The target was an MGMT family protein from Candidatus Acidifodinimicrobium mancum: MDEKIRMKVLKALRRIPHGKVTTYKHLAEIVGTSPRAVGKILSTNDEPDYYPCYKVIRSDGRVGGYTINNRNNRETESEKIRRLRKDGINVKDGLVQSDFIVKMK

The starting design was a minibinder of 83 residues: NLLLEKAMKRMELMLMEAKVDENTDLDKAQLRLQRNIKKSVRELAKESKENYSDEEIRKVIFEVFEEIDKVFEQLEKERKEKQ

In silico complex, binder last:
């Protein structure tokens, strides 16, 4: 695993403003990797309070999956939605409106 | 908080032992320190006579990570200023 890329992805999560989300595609662009690699890195994050991996969604606005303790199912997706709502992000039918989506620099 | 105080002292020792210099990959060093201190916080909590909840342990880890972030941001700034 490329630990430099991993740390860059995790640090970028800290820059997502409260009440906002970003996308796998955007994180991949700013770090210089692929969206699949970002997804894999986020799936191994065990400190979501400090590195809010749940604030990363698909480019089409869908919340997408969420890995907790190597599980990725409807229950973990529901937890992702719960965390997003706690942060003030509206989720309706698995979708987040574009005005919640930011591109950080 | 006694656990937080012990964790901060342990983190400072780990940072000194890492011997960070101009050639050190700061991203790798930060990730390694985070992994090691997280393990140490859980061990310290187990050794304590106090029964720390999972939430209390997570809060300590969060606060230590904040301090580590500050340290490495300063190290990156200093390296940048020398170049």
């Amino acid at each position: 695993m490329d630990e430099k890329i991993r740390m860059k992805v995790l640090k970028a999560l800290r820059r997502i403003p409260h009440g906002k989300v970003t996308t796998y595609k955007h994180l991949a662009e700013i770090v210089g990797t692929s969206p699949r690699a970002v997804g894999k890195i986020l799936s191994t994050n065990d400190e979501p309070d400090y590195y809010p991996c749940y604030k990363v969604i698909r480019s089409d606005g869908r919340v997408g999956g969420y890995t907790i303790n190597n599980r990725n199912n409807r229950e973990t997706e529901s937890e992702k939605i719960r965390r997003l709502r706690k942060d003030g992000i509206n989720v309706k039918d698995g979708l987040v409106q574009s005005d919640f989506i930011v591109k950080m620099k | 908080n006694l656990l937080l105080e012990k964790a901060m002292k342990r983190m400072e020792l780990m940072l000194m032992e890492a011997k960070v210099d101009e050639n050190t990959d700061l991203d790798k060093a930060q990730l390694r320190l985070q992994r090691n201190i997280k393990k140490s916080v859980r061990e310290l909590a187990k050794e304590s006579k106090e029964n720390y909840s999972d939430e209390e342990i997570r809060k300590v880890i969060f606060e230590v990570f904040e301090e580590i972030d500050k340290v490495f941001e300063q190290l990156e700034k200093e390296r940048k200023e020398k170049q």

The site had two parts. On one side, a target helix presented M7 among the charged side chains of E3, K4, R6 and K11. On the other, a target loop offered the acidic D46, E47 and D49 beside two tyrosines, Y50 and Y51. The binder's second helix reached both parts, while its third lay against the loop. All structures and effects on binding described here came from computational prediction, not laboratory measurement.

The first mutation, D25P, was likely a wash. D25, in a binder loop, only grazed target K4, and proline made no lasting contact. Binder D27 and R35 lost their salt bridges to target K11 and E3, but R35 also escaped the like charge of target R6, perhaps a partial compensation. The starting sequence remained the working design.

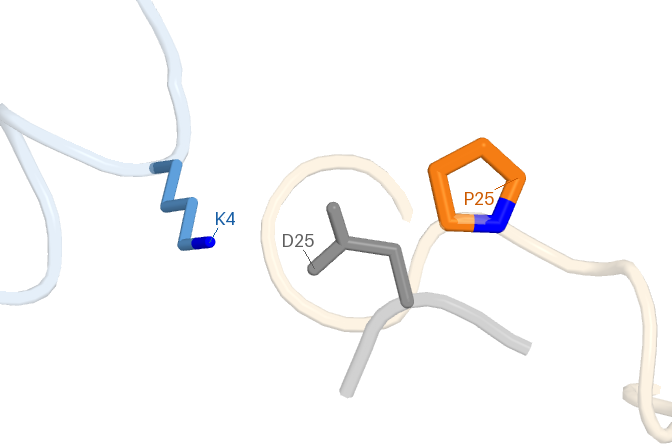
D25P beside target K4, with the old side chain gray, the new one orange and the target residue blue. The close-ups each come from a single predicted structure, whose polar contacts are dashed; a bond that most other predictions lack is treated as absent in the text.

With V41I, predicted affinity rose, and the mutation was kept. Neither side chain at this second-helix position held a steady contact with the target, so the interface offered no explanation. The extra carbon may have improved packing within the binder.

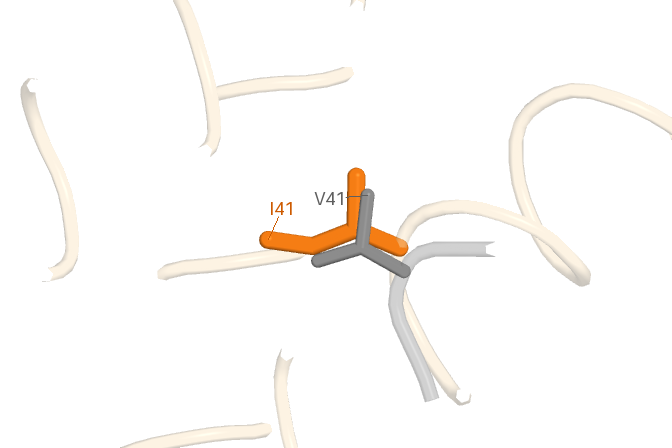
V41I, with no target residue near enough to be drawn.

Relative to the working design, L31P probably bound the same. Leucine on the second helix had rested against target E3, R6 and M7, whereas proline reached only M7. Binder I61 gained a contact with target E47, possibly offsetting losses here and elsewhere. Since proline usually disrupts helices, the tolerance was unexpected. L31 stayed.

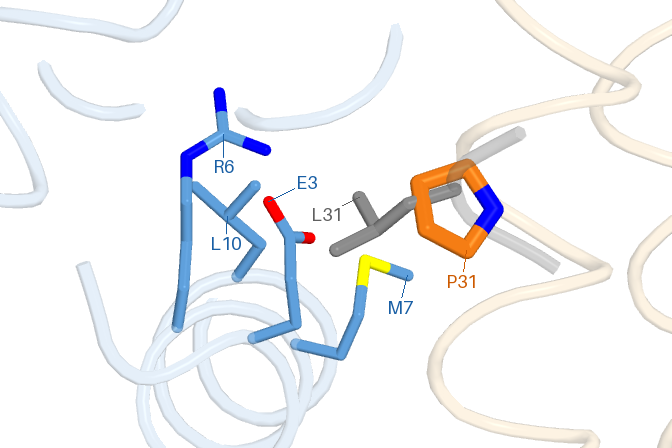
L31P with target E3, R6, M7 and L10.

Computed against the working design, F65M was negative for binding and was dropped. From the third helix, methionine touched the same target residues as phenylalanine: E47, Y50 and Y51. The difference presumably lay in the fit, a flat, rigid ring suiting the two tyrosines better than a flexible chain.

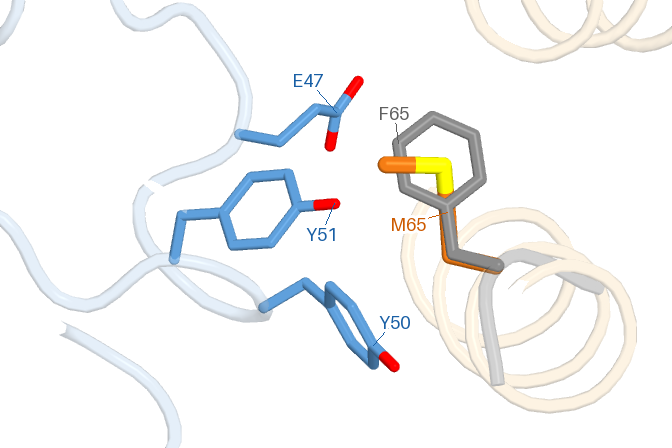
F65M with target E47, Y50 and Y51.

The verdict on D27Y was likely better binding. Aspartate on the second helix had lain against target K4 and M7, and tyrosine extended that coverage to K8 and K11. Lysine carries a long hydrocarbon stem beneath its charge, so these residues and the methionine plausibly made a good bed for a ring. Binder R42 and D69 also gained salt bridges to target E47 and K11. Y27 was carried forward.

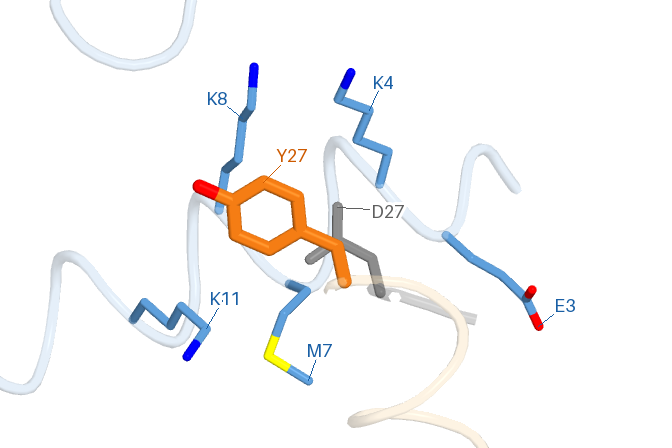
D27Y among target E3, K4, M7, K8 and K11.

In the sixth round, F62H was likely an improvement, and it joined the working design. Phenylalanine on the third helix had leaned on target D49 and Y50. Histidine kept the Y50 contact and formed a hydrogen bond to target E47, suggesting that a polar ring better suited this acidic loop. Binder F65 and E66 gained backbone hydrogen bonds with Y50, although the previous round's new salt bridges disappeared.

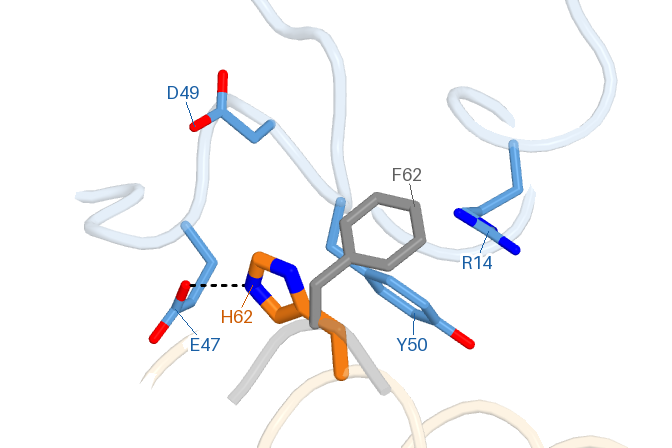
F62H with target R14, E47, D49 and Y50.

With R32E, predicted affinity fell, so arginine stayed. Neither residue at this second-helix position engaged the target consistently in this round, and direct contacts did not account for the loss. One possibility was repulsion between the new glutamate and nearby target E3.

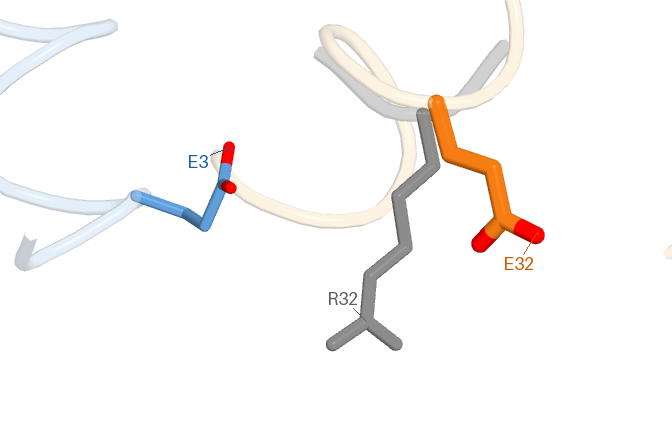
R32E near target E3.

Compared with the working design, E66D probably bound about as well and was not adopted. The shorter acid preserved this third-helix position's contacts with target Y50, adding a hydrogen bond to it and a salt bridge to target R14. Meanwhile, binder D69 exchanged its own hydrogen bond to Y50 for a salt bridge to target K11. The neighboring acids seemed to have redistributed their work without net benefit.

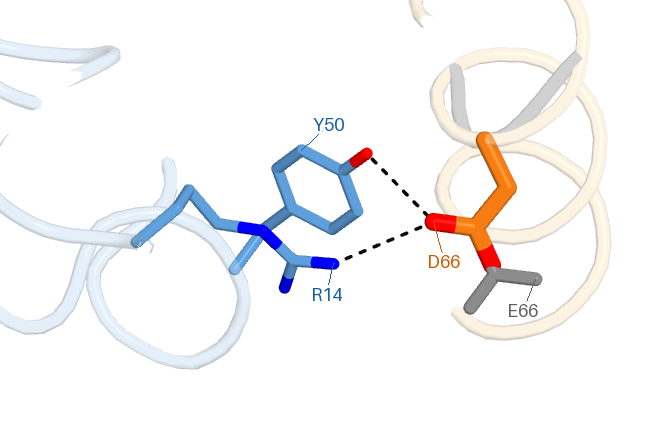
E66D with target R14 and Y50.

The computed outcome of K28V was positive for binding, and valine was retained. Both side chains sat against target E3 and K4 from the second helix, but after the change binder D25 formed a salt bridge with K4. Replacing a positive charge with a compact nonpolar group may have let that target lysine settle against the binder.

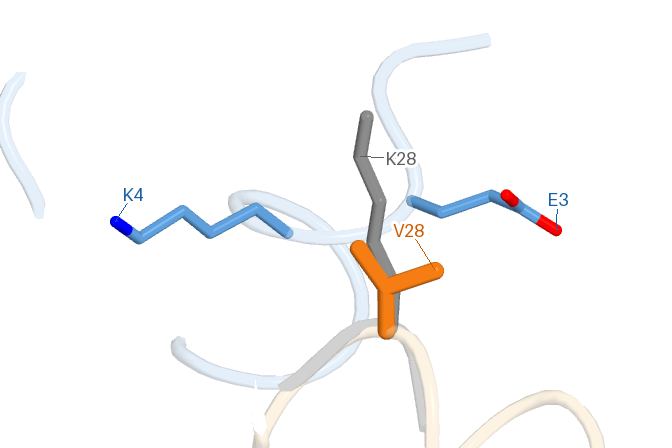
K28V beside target E3 and K4.

K38F, in short, likely weakened binding. Lysine on the second helix had formed salt bridges with target D46 and E47, whereas phenylalanine merely lay against E47. The cost could have come from the lost charge pairs or from placing a bulky ring against an acidic loop, and this round could not separate the two. K38 stayed.

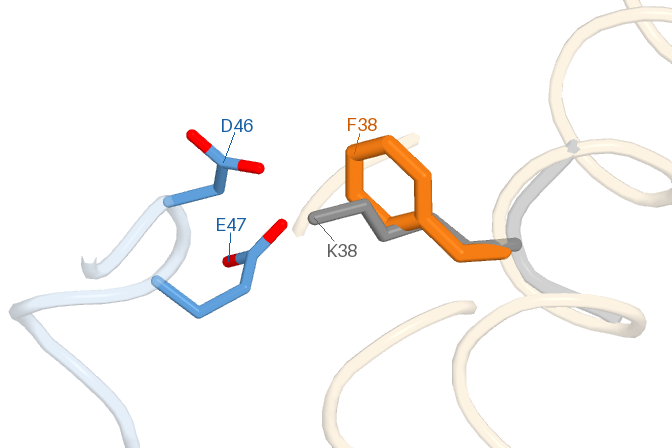
K38F facing target D46 and E47.

F65N was likely a large setback and was discarded. Asparagine kept the packing and backbone hydrogen bond with target Y50 but no longer reached Y51, and binder H62 lost its hydrogen bond to target E47. Together with the methionine result, this suggested that position 65 needed a broad nonpolar surface, preferably aromatic.

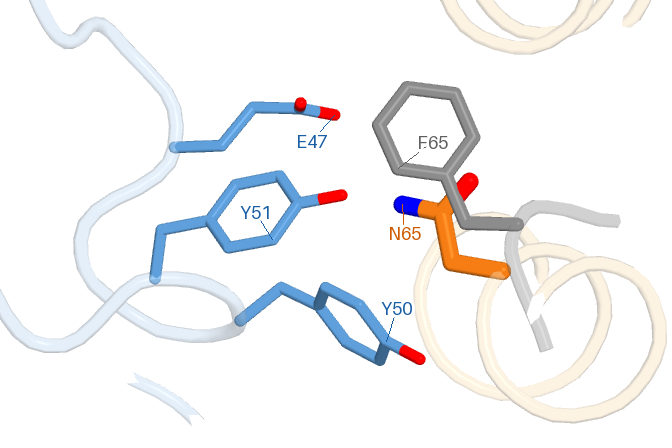
F65N with target E47, Y50 and Y51.

With Y27F, modelled affinity stayed about where it was. Phenylalanine covered target K4, M7, K8 and K11 just as tyrosine had, implying that the ring supplied the benefit and the hydroxyl mattered little. The working design kept Y27.

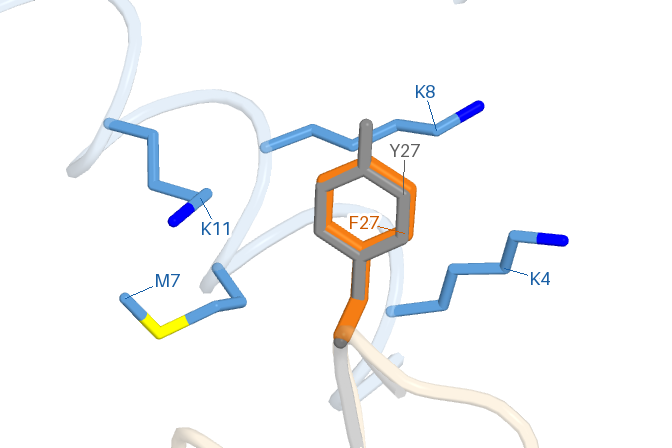
Y27F among target K4, M7, K8 and K11.

Relative to the working design, K38I probably bound much the same, and lysine was left in place. Isoleucine gave up the salt bridges to target D46 and E47 and scarcely brushed the latter. Those bridges therefore appeared dispensable, making the ring's size or shape the likelier cause of the phenylalanine penalty.

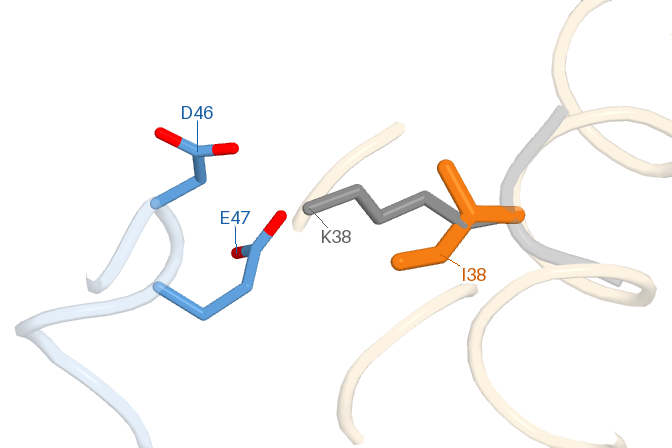
K38I facing target D46 and E47.

Computed again, now on the current working design, D25P was strongly negative for binding and was rejected. By this stage D25 lay against target K4 and formed a salt bridge with it, and proline did neither. Binder Y27 also lost touch with target K8 and K11, and binder V28 with target E3. A once neutral mutation had apparently become costly because the aspartate now helped seat its neighbors.

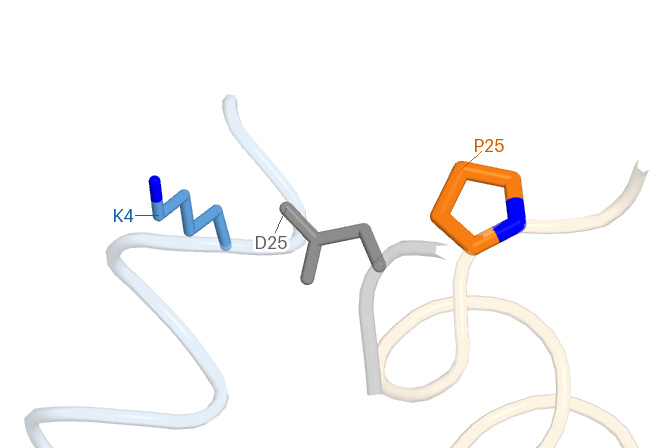
D25P in the later design, beside target K4.

The verdict on V28N was likely much worse binding, and valine remained. Asparagine still touched target E3 but let go of K4. Binder D25 lost its hold on K4 as well, and a salt bridge that binder R32 had by then formed with E3 vanished. Removing the original lysine's charge was evidently not enough, and valine's nonpolar character or shape seemed to matter too.

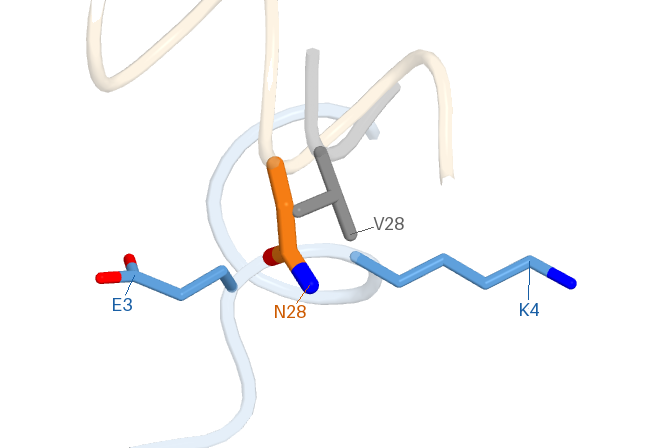
V28N beside target E3 and K4.

L31Y was likely a wash and was not kept. Tyrosine met target E3, R6 and M7, as leucine had. Among other shifts, binder Q30 and D69 gained contacts with target K11, while binder V28 lost E3. Having accepted both proline and tyrosine, position 31 appeared permissive despite its place in the interface.

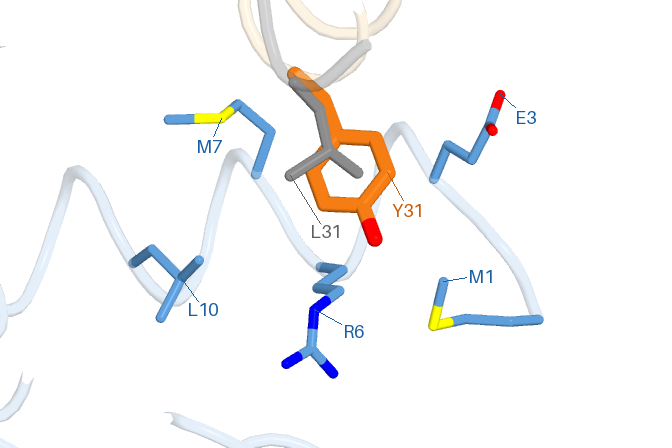
L31Y with target M1, E3, R6, M7 and L10.

The best design combined D27Y, K28V, V41I and F62H, and was predicted to bind far better than the start, with a confidently modelled interface: NLLLEKAMKRMELMLMEAKVDENTDLYVAQLRLQRNIKKSIRELAKESKENYSDEEIRKVIHEVFEEIDKVFEQLEKERKEKQ

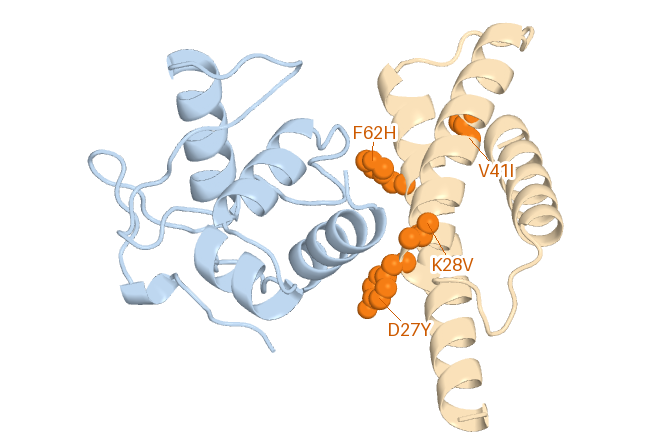
The final complex, with the target pale blue, the binder pale orange and the side chains changed by D27Y, K28V, V41I and F62H as orange spheres.

Against the target helix, the predictions favored nonpolar packing bordered by charge pairs. On the binder, that meant an aromatic ring at 27, either tyrosine or phenylalanine, across target M7 and the surrounding lysines, with a compact valine at 28. Binder D25 paired with target K4, and binder R32 with target E3. Against the target loop, they favored phenylalanine at binder position 65 to span Y50 and Y51, and histidine at 62 to touch Y50 while hydrogen bonding to E47. Away from the interface, isoleucine was preferred to valine at 41. Binder Q30, Q34, R35 and D69 added polar contacts but were never varied, while positions 31, 38 and 66 allowed some latitude. The binder choices that the predictions argued against were methionine and especially asparagine at 65, asparagine at 28, glutamate at 32, phenylalanine at 38, and proline at 25 once the aspartate there had engaged target K4.